A glycine, with no side chain to cover the helix it sits in, lies among the valines and alanines of one face of a tail protein. That face was the target of a nanobody, and the effects of mutating it were all calculated from modelled structures, with neither structures nor outcomes measured in the laboratory.

Target: MSNETDNVITLETPIKRGEQLINSVTLMKPNAGTLRGLSLASVANADVDALIKVLPRITSPSLTEQEVGALDLVDMVALAGKVVGFLSPASAQ

Starting nanobody: QVQLQESGGGLVQAGGSLRLSCAASGSTSGILVMGWYRQAPGKQRELVAAILITGSTFYANSVKGRFTISRDNAANTVYLQMNSLKPEDTAVYYCNVQRRLPSGSWKNYWGQGTQVTVSS

Predicted starting complex, target first:
Amino acid sequence: MSNETDNVITLETPIKRGEQLINSVTLMKPNAGTLRGLSLASVANADVDALIKVLPRITSPSLTEQEVGALDLVDMVALAGKVVGFLSPASAQ
Amino acid sequence: QVQLQESGGGLVQAGGSLRLSCAASGSTSGILVMGWYRQAPGKQRELVAAILITGSTFYANSVKGRFTISRDNAANTVYLQMNSLKPEDTAVYYCNVQRRLPSGSWKNYWGQGTQVTVSS
């Protein structure tokens, strides 16, 4: 999985965009504005519908909702873990 | 260092049930995702189920409705209740833990695997 680069996820199943492949995405830590219009509780609980809406806002390259919804399960779980990690205090174990 | 101890595998007839357990020990702070993967002979390892520290769960379509993942966060232990087992569930099942290190880096940890064999 990850190397020493904390916010980069290498996708097990690259995303196709025409002739291009997206092999990895970088996640950006969300702030309150990033969550505008979304339930903080739903995002913090890694609700799939909430992830489909928030991941486009925090990935580079920016994924579409359709692309997030079509992620291989392993990749969705990895991204969900990162989102929960961003919203969890360091002391929450 | 996280050490993973799996248990609960074995031989069972089709339609039967098994419960897998995996306890994490060592440096267990920051364990955010726990899960089960499986690998049948000649096949790639596949995710079966995962559970986040929040309790949110993810299941492969092939096991939805038959398998239930749960975790005890205080004990750093993940469970897989496998009901209505089928011969195609035969595989080595691996525990996986994703831990966020104090540095902010992420590490995956894997168990040694436990054999599940479902006979007809």

Residues are numbered sequentially along each chain. Initially, the nanobody's Leu47, Ala50, Leu52 and Phe58 covered a hydrophobic strip running from target Leu73 to Val84. Its CDR3 reached target Asp6, Gly81, Lys82 and Gly85.

With Ser29→Ala/Arg100→Tyr/Trp106→Phe/Asn108→His, engagement was predicted to be roughly preserved. In CDR3, Tyr100 lay against target Lys82, giving up arginine's hydrogen bond to the Gly85 backbone, while Phe106 lost tryptophan's contacts. Ala29 and His108 made no lasting contact. A new backbone hydrogen bond from binder Gly104 to target Lys82 may have compensated. The starting design was kept.

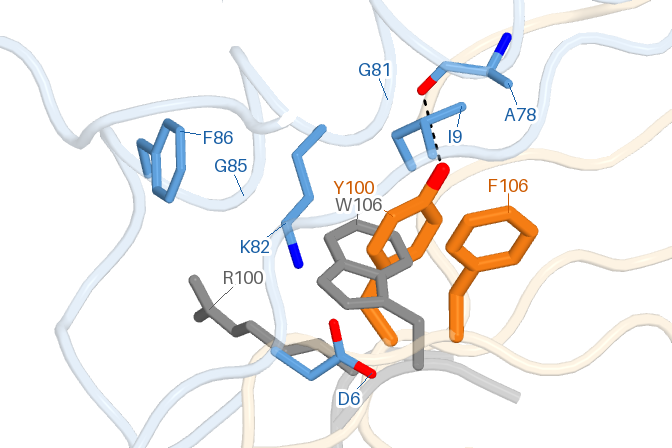
Arg100→Tyr/Trp106→Phe near target Lys82 and Gly85, with old side chains gray, new ones orange and target residues blue. Each close-up shows one of several predicted models, with close polar atoms joined by dashes; some don't hold up in repeat predictions, and the text doesn't count them.

Leu32→Ile was classed as affinity-enhancing in the model. In CDR1, leucine had only grazed target Gly81 and Gly85, whereas isoleucine settled against Gly81 and Val84. Binder Trp106 also gained contact with target Gly85, although Arg100 lost its hydrogen bond there. Branching closer to the backbone probably suited this shallow surface. This became the best design so far.

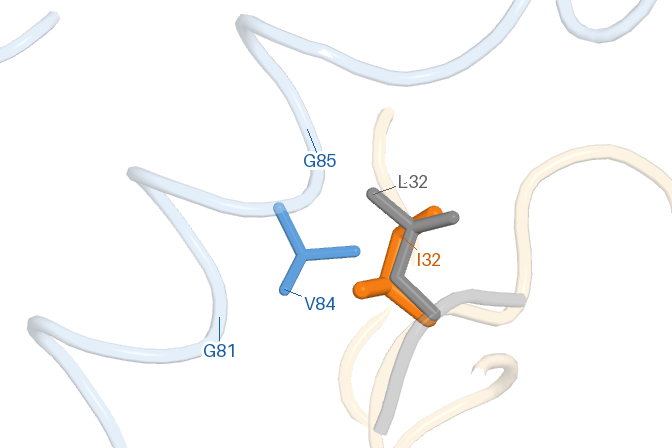
Leu32→Ile beside target Gly81, Val84 and Gly85.

The model suggested that Val33→Leu/Phe58→Met/Tyr59→Thr left affinity far lower. No reliable binding position emerged. Val33 and Tyr59 had been marginal contacts, but Phe58 in CDR2 had covered target Leu73, Val77 and Ala80. Exchanging its broad ring for a flexible chain was a plausible, though unisolated, cause.

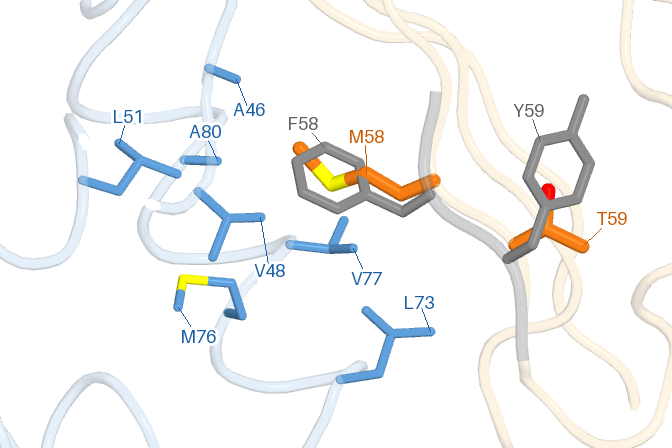
Phe58→Met/Tyr59→Thr near target Leu73, Val77 and Ala80.

Given Gly30→Ser/Leu52→Glu/Arg100→Pro, the nanobody was expected to bind much worse, and it could not be placed with confidence. Gly30 had been free of the target, while Leu52 had rested on target Ala80 and Val84, an unpromising place for a charge. Proline may also have distorted CDR3 where Arg100 had met target Gly85.

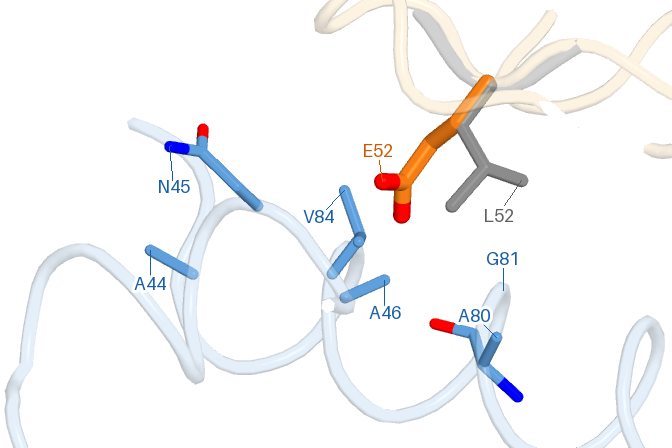
Leu52→Glu, overlaid on the earlier pose, near target Ala80 and Val84.

With Leu52→Thr/Thr54→Pro/Gly104→Ala, predicted engagement was severely impaired. The shorter Thr52 retained target Val84 but lost Ala80, and binder Trp106 left target Gly81. Ala104 lost a faint contact with target Asp6. Pro54 added contact with target Asn45, and binder Ser56 gained a hydrogen bond to Asp47, but these apparently could not replace the hydrophobic packing.

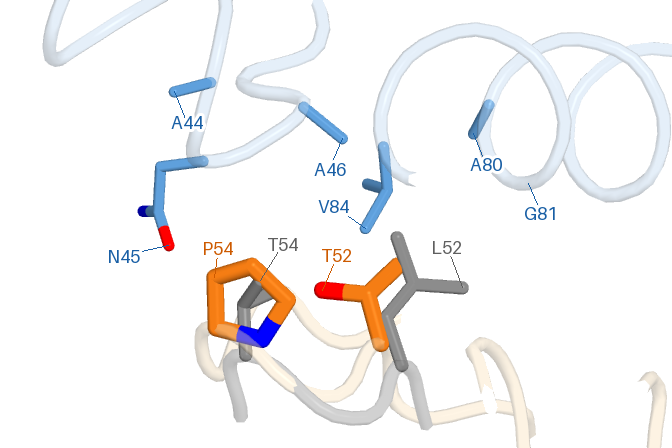
Leu52→Thr/Thr54→Pro near target Asn45, Ala80 and Val84.

Phe58→Ile/Gln98→Trp/Arg100→Asn/Ser103→Leu was computed to be affinity-reducing. Of phenylalanine's three target partners, Ile58 kept only Val77. Trp98 packed against target Ala78, Asn100 hydrogen-bonded to Lys82, and Leu103 brushed Asp6. The nanobody shifted, gaining other contacts but loosening the hold of its Leu47, Leu52 and Thr54, which may have outweighed those gains.

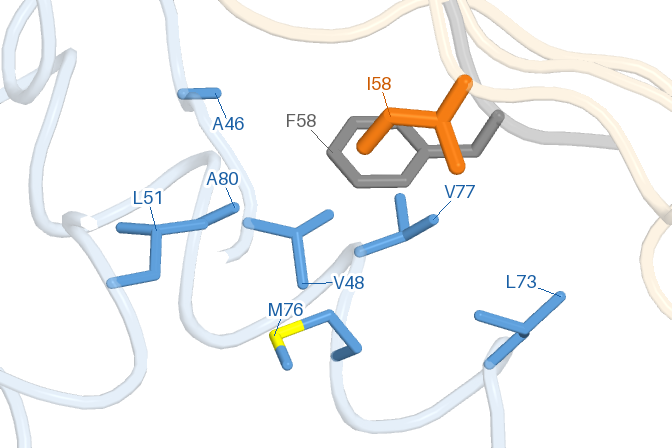
Phe58→Ile beside target Leu73, Val77 and Ala80.

According to the model, Arg100→Phe left affinity lower than before. The ring kept target Gly85 and added Phe86, while binder Trp106 lost Gly85. The extra hydrophobic contact thus brought no net benefit, though the contacts alone did not settle why.

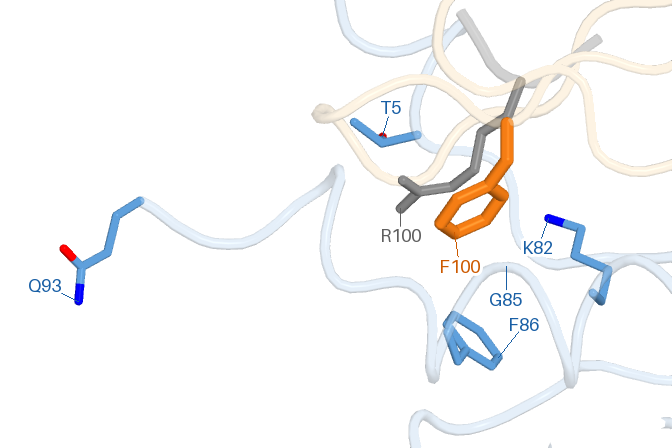
Arg100→Phe near target Gly85 and Phe86.

Carrying Ile32→Phe/Thr57→Pro/Arg100→Gln, the nanobody was predicted to bind worse. Phe32 lay on target Gly85 and Ser88 instead of Gly81 and Val84, perhaps being too large for isoleucine's place. Gln100 only skimmed target Gly85. Position 57 stayed out of contact, although proline could have strained CDR2.

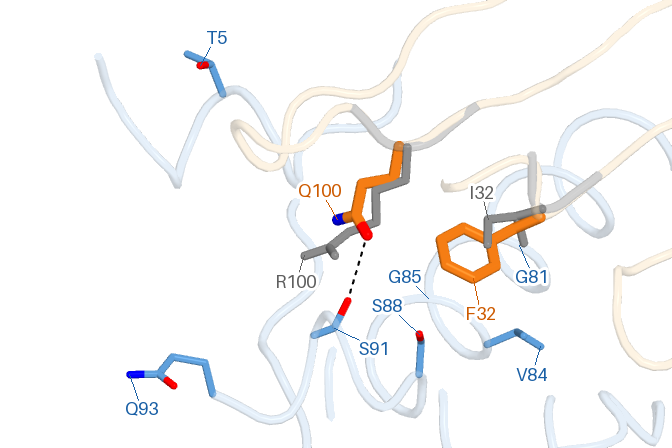
Ile32→Phe/Arg100→Gln near target Val84, Gly85 and Ser88.

With Arg100→Gln alone, modelled engagement was about the same, and the best design so far stood. Glutamine rested on target Gly85 as arginine had, while binder Trp106 lost that contact. This pointed to Phe32 or Pro57 as the preceding variant's liability. It also suggested that Trp106 leaving Gly85 could not by itself explain the Phe100 result.

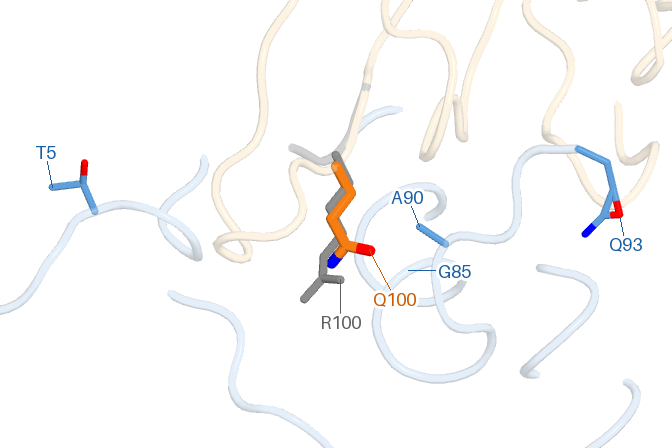
Arg100→Gln near target Gly85 and Ala90.

The calculation marked Ser56→Thr/Arg100→Gln/Lys107→Glu/Asn108→Ser as affinity-enhancing. Thr56 preserved serine's hydrogen bond to the target Asn45 backbone, and Gln100 added one to target Ser91 while staying on Gly85. Positions 107 and 108 made no stable contact. Because Gln100 alone had been neutral, the gain seemed to need at least one of its companions. All four mutations were carried forward.

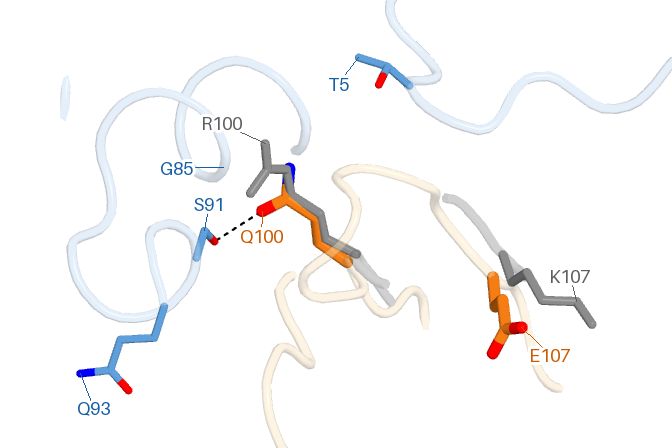
Arg100→Gln/Lys107→Glu, with target Gly85 and Ser91.

The model indicated that Thr56→Val lowered affinity. Valine has nearly threonine's shape but a methyl in place of its hydroxyl, so it touched target Asn45 without hydrogen-bonding to the backbone. Binder Phe58 also lost contact with target Met76. The hydroxyl, shared by serine and threonine, appeared to be what this position needed.

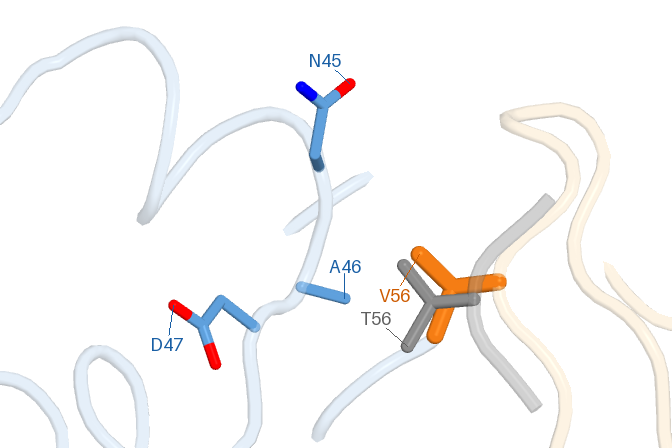
Thr56→Val beside target Asn45.

Once Ile32→Tyr/Thr54→Tyr/Trp106→Arg was introduced, binding was expected to be far worse, with no credible complex found. Ile32 had fitted against target Gly81 and Val84, and Thr54 against Asn45 and Val84, so tyrosines may have crowded both places. Arginine replaced a ring spanning target Gly81, Lys82 and Gly85, and its charge might have repelled the lysine.

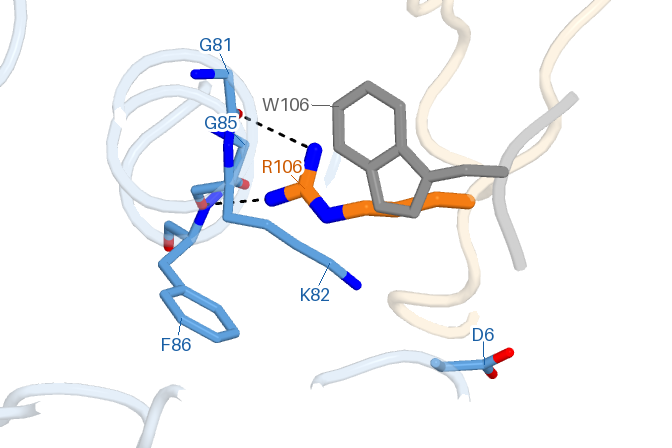
Trp106→Arg near target Gly81, Lys82 and Gly85.

Under Ser103→Thr, engagement was predicted to remain essentially unchanged. Neither residue made a lasting contact from this CDR3 position, so the added methyl presumably had nothing to act on. It was not adopted.

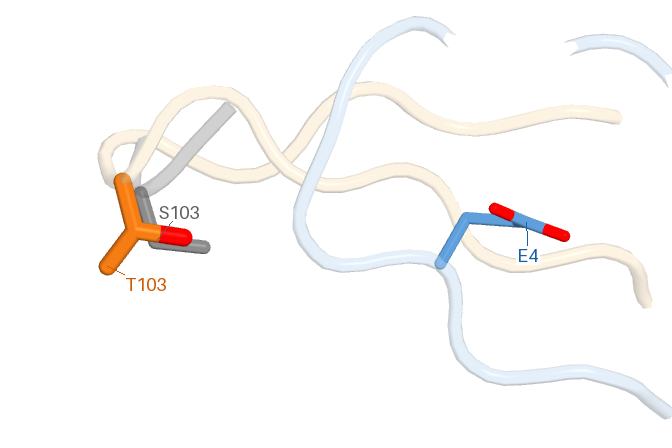
Ser103→Thr, with target Glu4.

Ser29→Gln/Ile31→Leu/Gln98→Asp came out as affinity-enhancing in the prediction. Serine had made no contact from CDR1, but the longer Gln29 hydrogen-bonded to the target Ala90 backbone. Leu31 and Asp98, like their predecessors, stayed clear of the target. Binder Gln100 gained hydrogen bonds to the target backbone at Gly85 and Ala90, and Trp106 gained contact with Asp6, although Phe58 lost Met76. The added hydrogen bonds offered a likely explanation, without singling out one mutation. This became the best design so far.

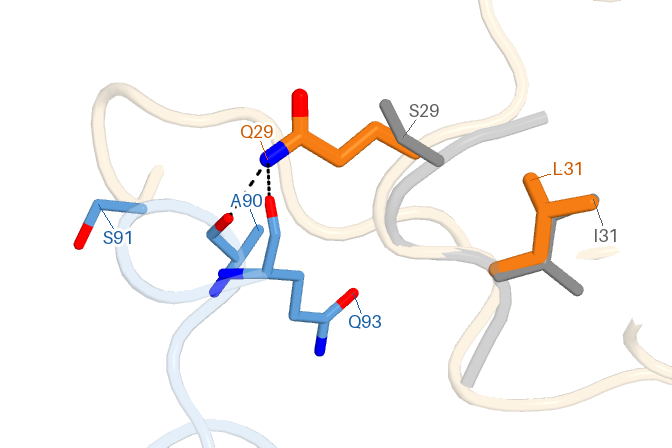
Ser29→Gln/Ile31→Leu near target Ala90 and Ser91.

In the model, Ile32→His/Leu52→Ser/Gly104→Gln left affinity much lower, and no dependable pose remained. Ile32 had covered target Gly81 and Val84, and Leu52 had covered Ala80. More polar replacements probably suited this nonpolar patch poorly. Gly104 had made no steady contact, but its flexibility may have mattered.

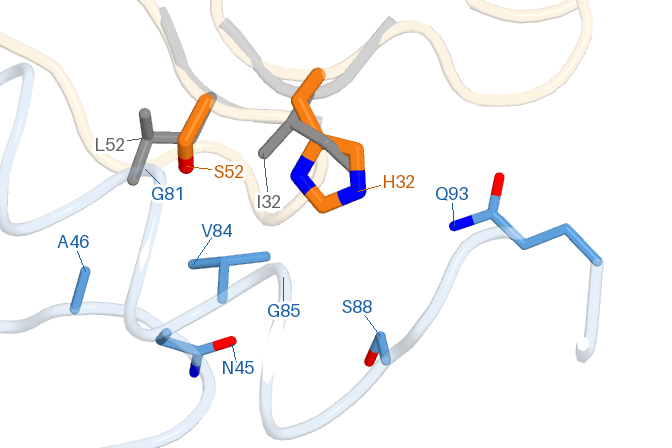
Ile32→His/Leu52→Ser, superimposed on the earlier pose, near target Gly81 and Val84.

With Leu52→Asn/Phe58→Met/Pro102→Val/Ser105→Phe, the nanobody was predicted to bind far worse and had no well-defined placement. Two residues covering the target's hydrophobic strip were replaced together, and Phe105 lacked the hydroxyl that had bonded to target Asp6. Pro102 had only brushed target Ala90 and Ser91. Several of these changes could have contributed.

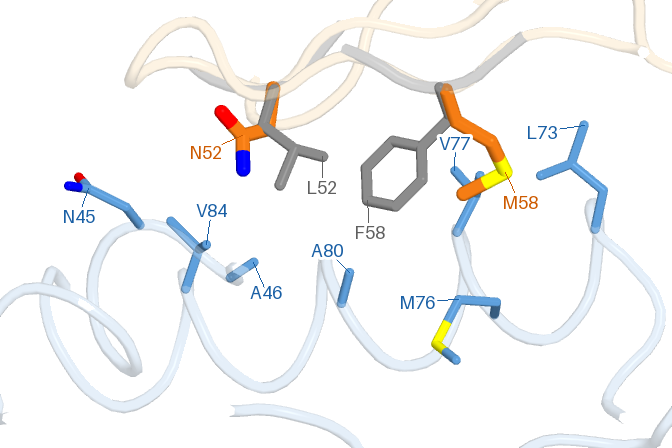
Leu52→Asn/Phe58→Met, laid onto the earlier pose, near target Leu73, Val77 and Ala80.

For Ile32→Phe/Leu52→Ala/Leu101→Phe/Glu107→Arg, computed engagement was greatly impaired, again without a trustworthy pose. Leu101 and Glu107 had made only glancing contacts, with target Ala90 and Ser2 respectively. Adding bulk at position 32, over target Gly81 and Val84, while removing it at 52, over Ala80, may have spoiled the fit.

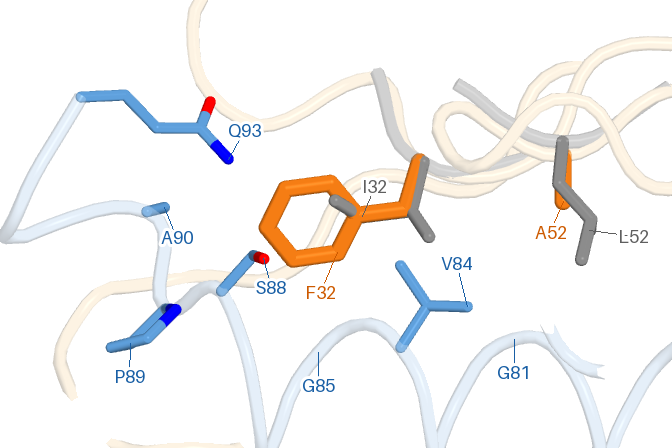
Ile32→Phe/Leu52→Ala, overlaid on the earlier pose, near target Gly81, Val84 and Gly85.

The best design overall carried Ser29→Gln/Ile31→Leu/Leu32→Ile/Ser56→Thr/Gln98→Asp/Arg100→Gln/Lys107→Glu/Asn108→Ser. It was predicted to bind far better than the starting nanobody, through a confidently modelled interface.

Final nanobody: QVQLQESGGGLVQAGGSLRLSCAASGSTQGLIVMGWYRQAPGKQRELVAAILITGTTFYANSVKGRFTISRDNAANTVYLQMNSLKPEDTAVYYCNVDRQLPSGSWESYWGQGTQVTVSS

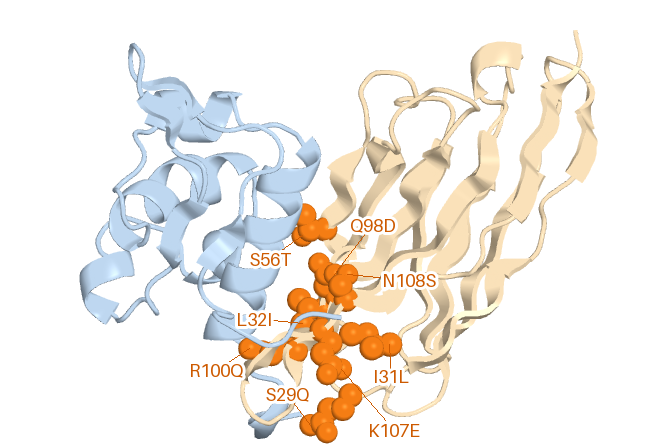
The final complex, with the target pale blue, the nanobody pale orange and side chains that differ from the start as orange spheres.

The predictions favored a closely fitted hydrophobic center. The binder's Tyr37, Leu47, Ala50, Leu52 and Phe58 covered target Leu73, Val74, Val77 and Ala80, while its branched Ile32 met Gly81 and Val84. Binder Trp106 spread over target Gly81, Lys82 and Gly85, although phenylalanine was tolerated there in one combination.

Around that center, the predictions favored small residues and hydrogen-bonding groups: a compact Thr54 against target Asn45 and Val84, a hydroxyl at 56 for the Asn45 backbone, Ser105 for Asp6, and glutamines at 29 and 100 for the backbone at Ala90 and Gly85. Removing the hydroxyl at 56 or placing phenylalanine at 100 was unfavorable on its own. Aromatic rings at 32, smaller or polar residues at 52, and loss of the ring at 58 also appeared best avoided, though each was seen only alongside other mutations.